Student: The target is the preprotein translocase subunit SecB from Hazenella coriacea: MNMKQTFDWLVSHAEFKEVELVSLMCSQNKQLVDSLGNVHISIDYTSLEMVQDGYEWMFPVRFCIRAYHGEQGDPPPEENHLFCIEFVLDCIYSLDIEEECSTSHPKKIDQSLPEQQVLSNVWPYARELVSNLTIRMGFPPLMIPPLKQAT

The starting design is a 65-residue minibinder: MRDDDDDDRRGRRRRSFRGIQRIERVRDDGDEYLRVEFFPEDDLLEPVTWNESIESARRFLRRAR

In silico complex, binder last:
């Protein structure tokens, strides 16, 4: 199913409510800061197992942003990162129960479909958080680029 | 697709985005600022460029001498 079909399905069955910060860890190795220039950035996004609690769907996601010098490729060990920022966000939707029958028929939802929509909803929050944290950690703001829209 | 036994079975999926942040000191007729650019490797991200004042980046510049 493509991104448009996933979005249409979510609009029909669930309403985006909020993004909640669940956990956050920052670290840096100030001794590794030695010059202006190029810094490699790795952004890892991990979808965690969704949780349904009554009429709410909760899609936890983990971000890990690493900055390092050196060659392209896999990031070096953490001791060689200029900084590392890791956090978990909960992307929360509510179900529209009034459109369901008054019977106790459970709605079946394809849990594999919302990944792109969740990513799109949390990405701006991650961008703001990372920019703010890098400034507080004594770096120029790291402005993660916006996602392009699929067409 | 490359990892048939990956996290997809448990609703976990890892995606990695990579890029290069470039920081340059720019002098322009008495004005000085940092030009910061982010060049993504992925086609899902757009490149960004912005300017930072030397004052706002003072701590970083002291460390990066």
């Amino acid at each position: 199913m493509n991104m448009k079909q996933t979005f249409d399905w979510l609009v029909s069955h669930a309403e985006f409510k909020e993004v909640e910060l669940v956990s956050l860890m920052c670290s840096q190795n100030k001794q590794l800061v030695d010059s202006l220039g190029n810094v490699h950035i790795s952004i890892d996004y991990t979808s965690l197992e969704m949780v349904q609690d009554g009429y709410e769907w909760m899609f936890p996601v983990r971000f890990c942003i690493r900055a390092y010098h050196g060659e392209q490729g896999d990031p070096p060990p953490e001791e060689n990162h200029l900084f590392c920022i890791e956090f978990v966000l909960d992307c929360i939707y509510s179900l529209d129960i009034e459109e369901e029958c008054s019977t106790s028929h459970p709605k079946k939802i394809d849990q594999s479909l919302p990944e792109q929509q969740v990513l799109s909803n949390v990405w701006p929050y991650a961008r703001e958080l990372v920019s703010n944290l890098t400034i507080r950690m004594g770096f120029p703001p790291l402005m993660i680029p916006p996602l392009k829209q699929a067409t | 697709m490359r990892d048939d036994d990956d996290d997809d079975r448990r609703g976990r999926r890892r995606r990695s985005f990579r890029g290069i942040q470039r920081i340059e000191r720019v002098r322009d007729d008495g004005d000085e600022y940092l030009r910061v650019e982010f060049f993504p490797e992925d086609d899902l991200l757009e490149p960004v460029t912005w300017n930072e004042s030397i004052e706002s980046a003072r701590r970083f510049l002291r460390r990066a001498r």

How does it sit?

Tutor: Its first strand pairs with the target's edge strand, making backbone hydrogen bonds to V39, I41, I43 and Y45. The binder's other strands and a loop cover the target's P140 to K148, while its helix lies near the target's V33 and L36. Every structure and every effect on binding here comes from computation, not experiment.

Student: In the first step, binder L45 touches target W123, P145 and L147, V48 touches target P145, and R63 hydrogen-bonds to target Q28 and G138. What happens to binding with L45→T, V48→I and R63→Y?

Tutor: It is predicted to weaken, and the variant cannot be placed reliably. Threonine may cover that hydrophobic patch poorly, but no substitution is isolated. We keep the start as the parent sequence, the best so far, on which each step builds.

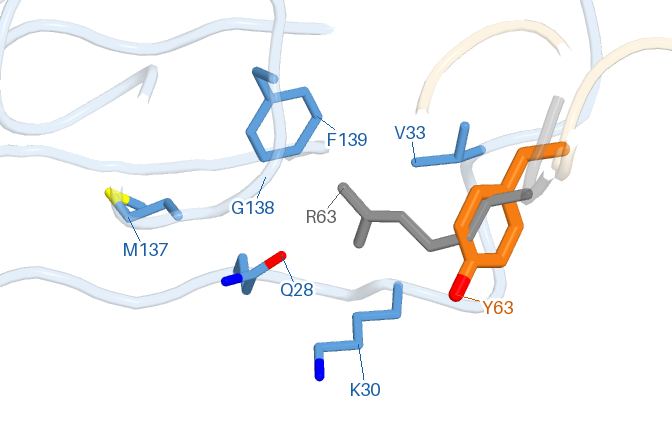
R63→Y, overlaid on the earlier pose, near target Q28, K30 and V33, with the old side chain gray, the new orange and the target blue. Throughout, dashed lines are the polar contacts of just the one model drawn; only those that persist from model to model count as bonds in the text.

Student: Binder F17, in the first strand, rests against target I43 and W123. Does F17→L bind more tightly than the parent sequence?

Tutor: No, about as tightly in the model, so it isn't kept. Leucine retains the backbone bond and meets target Y45 instead, suggesting the ring is dispensable.

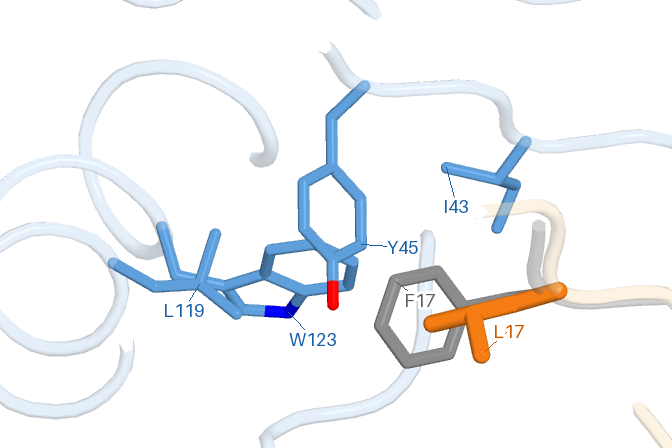
F17→L among target I43, Y45, L119 and W123.

Student: In the binder's loops, R12 touches target L48, and L44 makes a backbone bond with target K148. Do R12→G and L44→F enhance binding?

Tutor: No, predicted binding is essentially unaltered. Glycine only grazes target S47, and phenylalanine keeps the backbone bond, which needs no particular side chain.

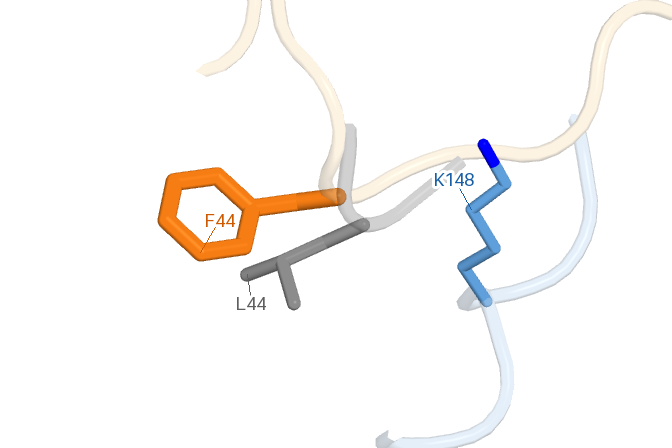
L44→F beside target K148.

Student: Binder R10 has no stable partner, while loop residue E46 bonds to the backbone of target P146 and touches K148. Would R10→K with E46→D hurt?

Tutor: Yes, it's predicted to hurt, and no dependable pose emerges. The shorter aspartate might unsettle the loop, but that is a guess.

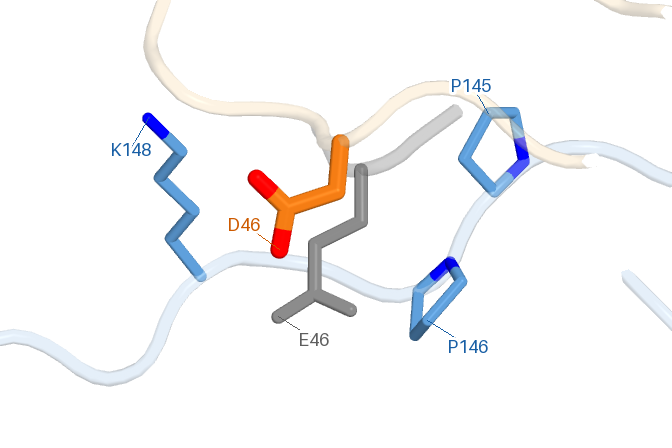
E46→D near target P145, P146 and K148.

Student: Back to binder L44 and its backbone bond with target K148. If L44→T were the only difference, would binding remain the same?

Tutor: No, it is expected to decrease, with the pose uncertain. The contacts don't explain why, though a β-branched residue could reshape this loop.

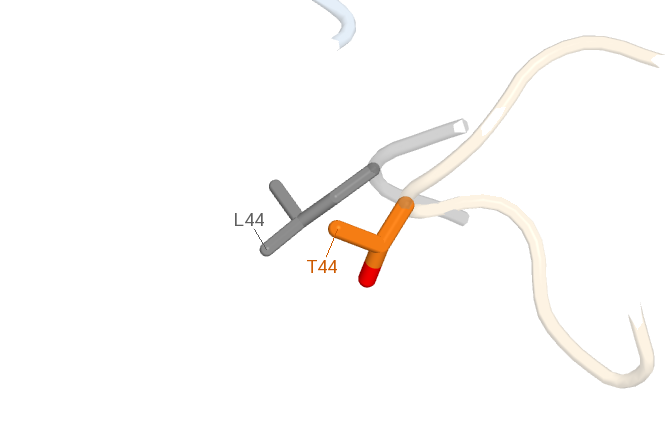
L44→T, with no target residue close enough to draw.

Student: Binder R10 lacks a steady contact, third-strand V48 touches target P145, and R65 brushes target D34. What about R10→A, V48→S and R65→P?

Tutor: Modelled binding gets weaker, without a trustworthy placement. Serine may be a poor partner for the proline ring, though the other substitutions could contribute.

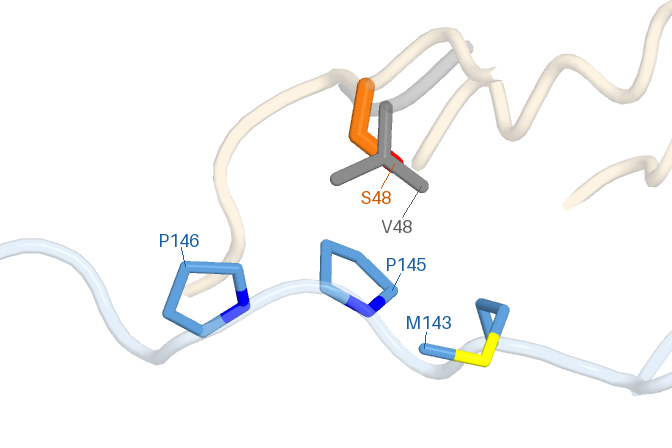
V48→S near target M143, P145 and P146.

Student: Binder R18 forms a salt bridge with target D74 and hydrogen bonds with S42 and G73, while L45 and V48 flank target P145. Does the R18→K, L45→F, V48→A variant bind more tightly?

Tutor: No, less tightly by prediction, and its pose is unresolved. All three weaker variants altering binder V48 also carry other substitutions, so its importance is only a suspicion.

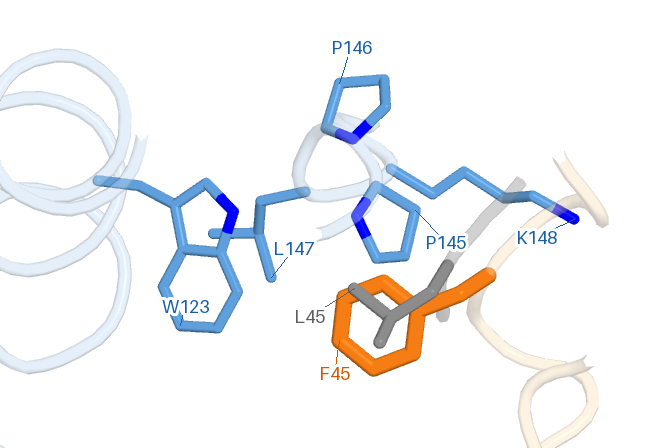
L45→F near target W123, P145 and L147.

Student: Binder Q21 makes just a backbone bond with target V39, and A64, in the helix, touches target S35. Do Q21→W and A64→V enhance binding?

Tutor: Yes, they are predicted to, and this becomes the parent sequence. Tryptophan keeps the backbone bond and nestles among target V39, I41, F83, F139, P140 and L142, while valine adds target L36. Filling that hydrophobic pocket is the likely gain, although the substitutions arrive together.

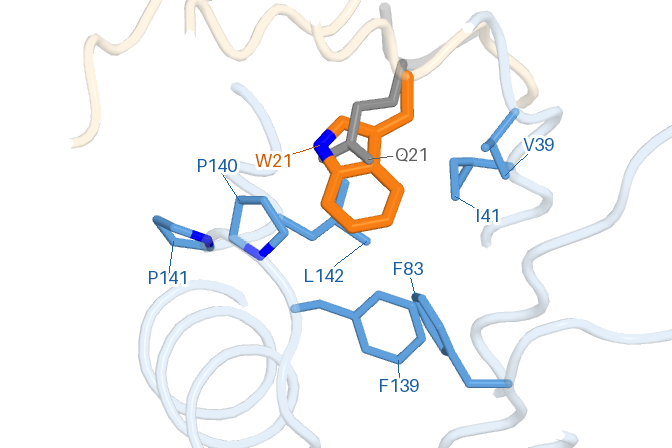
Q21→W among target V39, I41, F83, F139 and L142.

Student: Binder F17 now touches target Y45 and W123, and third-strand E52 touches target P141. Would F17→A with E52→L hurt?

Tutor: No, the model shows no real effect, and the parent sequence stays. Alanine retains only the backbone bond, while leucine meets target P140. Either the lost packing matters little here or leucine compensates.

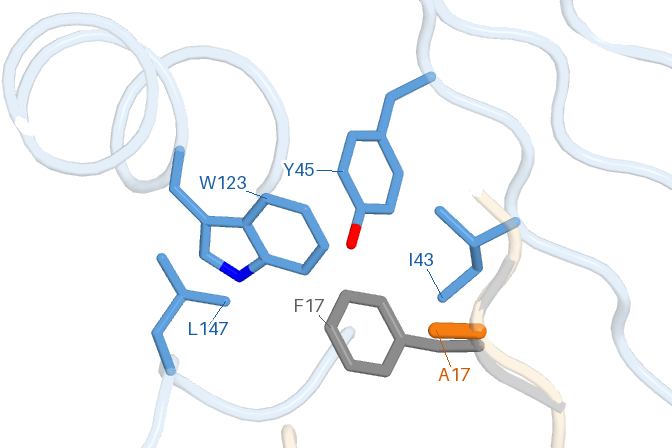
F17→A near target I43, Y45 and W123.

Student: Binder R15 lies along target Y45 and hydrogen-bonds to it, E41 grazes target Q72, and V64 touches target S35 and L36. With R15→G, E41→D and V64→A, would binding remain the same?

Tutor: Yes, roughly, as computed. Glycine keeps only the backbone bond, aspartate has no steady partner, and alanine loses target L36. A new backbone bond from binder R13 to target S47 may offset this. The tie hints that W21 drove the earlier gain.

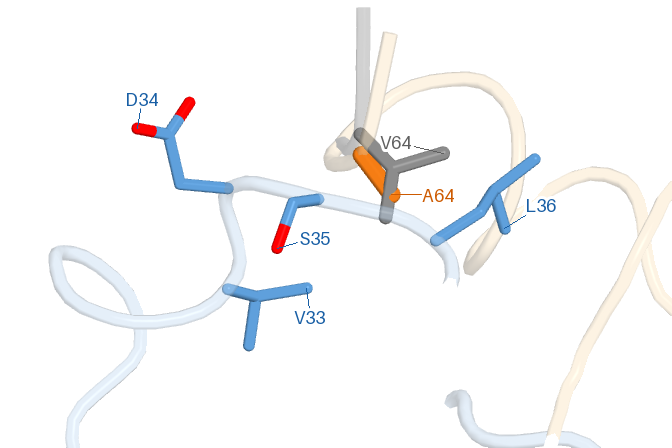
V64→A beside target V33, D34, S35 and L36.

Student: Binder S16 hydrogen-bonds to target D44, R25 brushes target L36, and R63 bonds to target Q28, M137 and G138. What happens with S16→R, R25→P and R63→M?

Tutor: Predicted binding is roughly unchanged. Arginine forms salt bridges with target D44 and D74, and proline meets target L36. Methionine rests against target K30 and V33 but loses the hydrogen bonds, so gains and losses may cancel.

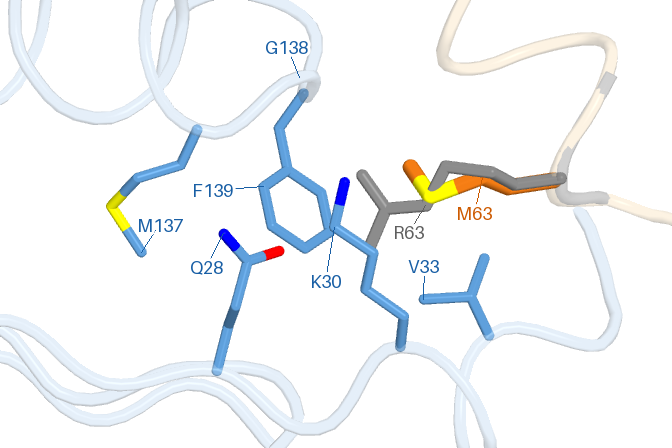
R63→M near target Q28, K30, V33 and G138.

Student: Binder L45 now touches target P145 and L147. Does L45→W bind more tightly?

Tutor: Yes, more tightly in the prediction, making it the new parent sequence. Tryptophan keeps both contacts and reaches target Y45 and W123, probably because its broad ring spans the patch better. Size alone may not suffice, since phenylalanine here belonged to a weaker variant.

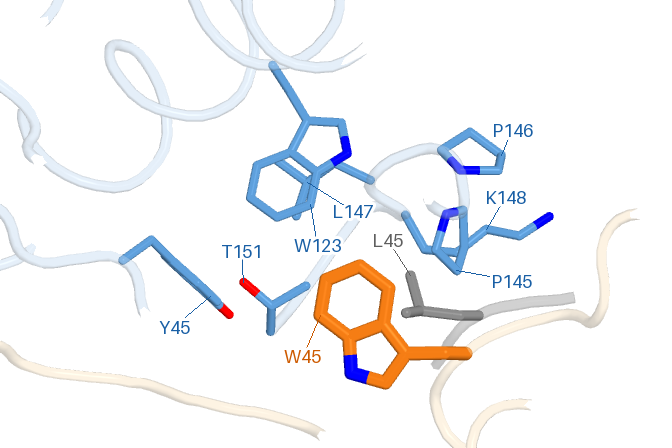
L45→W among target Y45, W123, P145 and L147.

Student: Binder R15 now touches target Y45 and forms a salt bridge with E115, and V64 touches target D34, S35 and L36. Do R15→G and V64→A enhance binding?

Tutor: No, they reduce predicted binding. Glycine keeps only its backbone bond, and alanine only target S35. The pair was tolerated earlier alongside E41→D, but this parent sequence may have more to lose, including that salt bridge.

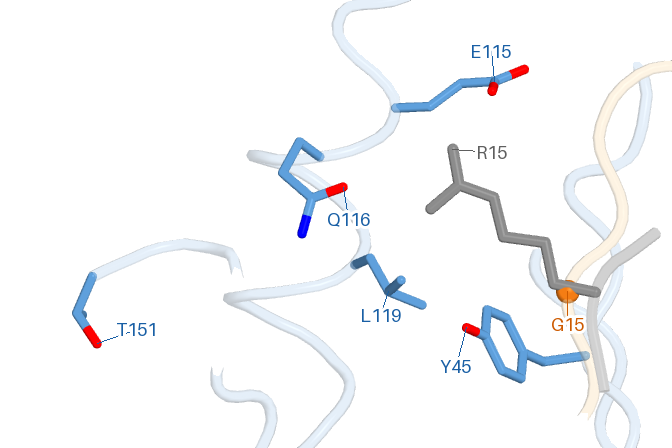
R15→G near target Y45, E115 and L119.

Student: Binder F17 touches target I43, Y45, W123 and P145, L44 grazes target K148, and third-strand W50 covers target P141 and M143. Would F17→L, L44→T and W50→Y hurt?

Tutor: No, they should help, according to the model, and all three enter the parent sequence. Leucine loses only target Y45, and threonine still skims K148. Tyrosine keeps both contacts and adds a hydrogen bond to the backbone of target P141. That is a plausible source of the gain, since F17→L alone was neutral and L44→T alone unfavorable, though both results came from the starting design.

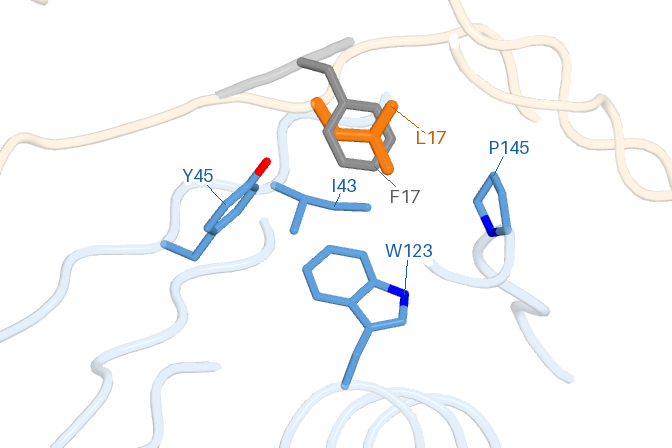
F17→L among target I43, Y45, W123 and P145.

Student: Binder R15 lies along target Y45, L17 touches target I43, W123 and P145, and F60, in the helix, meets target L36, F139 and P140. With R15→Y, L17→V and F60→W, would binding remain the same?

Tutor: No, it is predicted to decrease. Tyrosine adds a hydrogen bond to target E115 and tryptophan keeps the same partners, but valine loses target W123 and P145. That might be the cost, yet alanine was tolerated there earlier, so the cause is unclear.

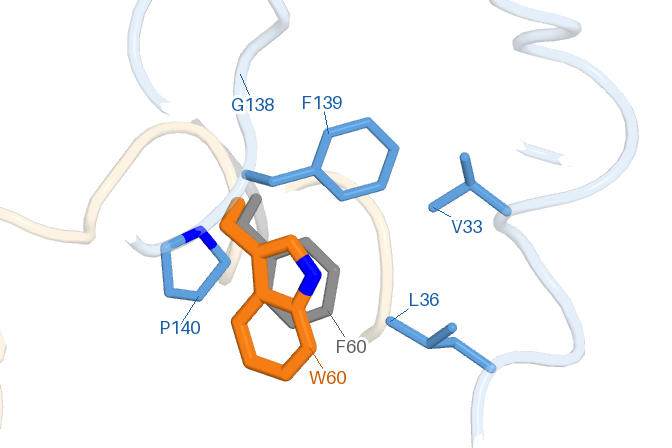
F60→W near target L36, F139 and P140.

Student: Binder R18 touches target S42, bonds to G73 and pairs with D74. What happens with R18→E?

Tutor: Very little, in the prediction, so arginine stays. Glutamate loses the salt bridge and sits near the like-charged target D44, but hydrogen-bonds to S42. The salt bridge appears dispensable, perhaps because water competes for it.

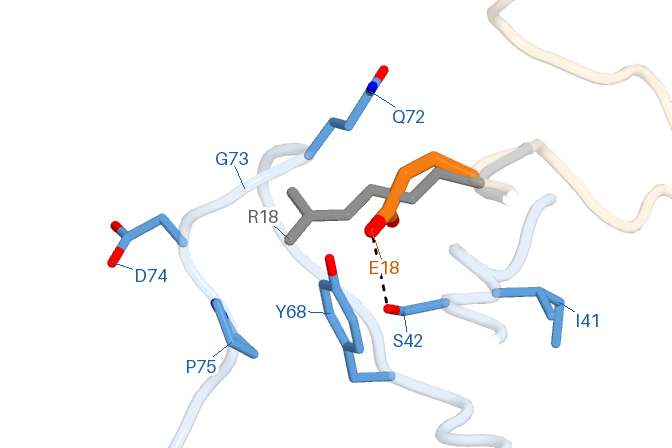
R18→E near target S42, G73 and D74.

Student: With binder R15 against target Y45, R18 paired with target D74, and F60 against target L36, F139 and P140, does R15→Q, R18→A, F60→H bind more tightly?

Tutor: No, less tightly as modelled. Glutamine keeps target Y45 and bonds to E115, alanine merely brushes target I41, and histidine trades its three hydrophobic partners for target G138. Since position 18 tolerates even charge reversal, the polar histidine is the likelier culprit.

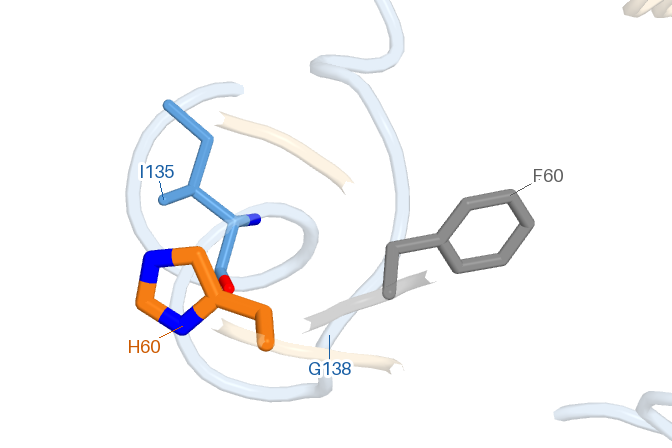
F60→H, with the old binder overlaid on the new pose, near target I135 and G138.

Student: Binder loop residue R14 forms a salt bridge with target D44, L17 touches target I43, W123 and P145, and V64 touches target D34, S35 and L36. Do R14→E, L17→E and V64→A enhance binding?

Tutor: No, computed binding is reduced. E14 touches target T46 but faces the negative D44, E17 keeps only its backbone bond, and A64 hardly reaches the target. Repulsion and a charge beside a hydrophobic patch could both contribute.

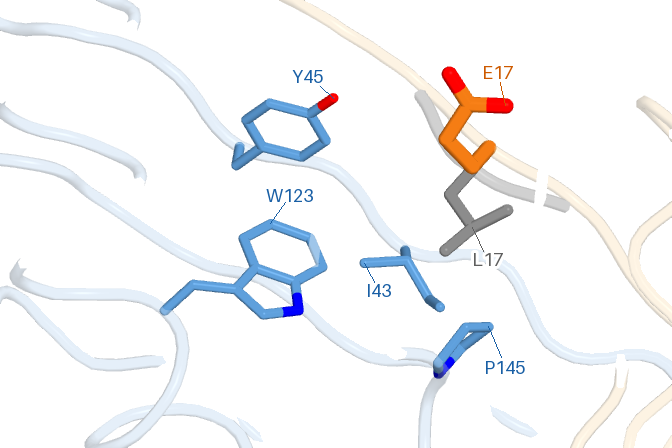
L17→E near target I43, Y45, W123 and P145.

Student: Which design is best overall?

Tutor: The one carrying F17→L, Q21→W, L44→T, L45→W, W50→Y and A64→V. Its interface is confidently modelled, and it is predicted to bind far better than the start: MRDDDDDDRRGRRRRSLRGIWRIERVRDDGDEYLRVEFFPEDDTWEPVTYNESIESARRFLRRVR

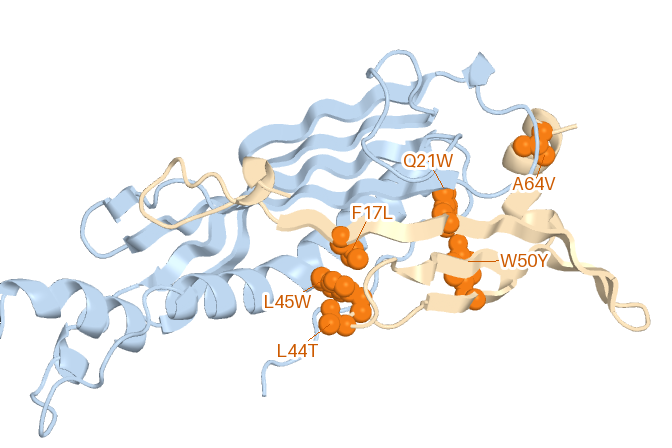
The final complex, with the target pale blue, the binder pale orange and side chains differing from the start as orange spheres.

Student: So what does this target want from a binder?

Tutor: The predictions favor a strand paired with the target's V39 to Y45, anchored by hydrophobic side chains. They favor tryptophan at binder 21, in the pocket around target F83 and F139, and at binder 45, beside target W123 and P145. Evidence from combined substitutions also supports tyrosine at binder 50 to bond with target P141, phenylalanine at 60, leucine at 17, and valine at 48 and 64.

Charged contacts seem more negotiable, especially at binder 18, though arginine at 14 and 15 suits the target's acidic D44 and E115. The predictions lean against polar side chains on the hydrophobic patches and against stripping several contacts at once. They also warn that a substitution's effect can depend on the sequence around it.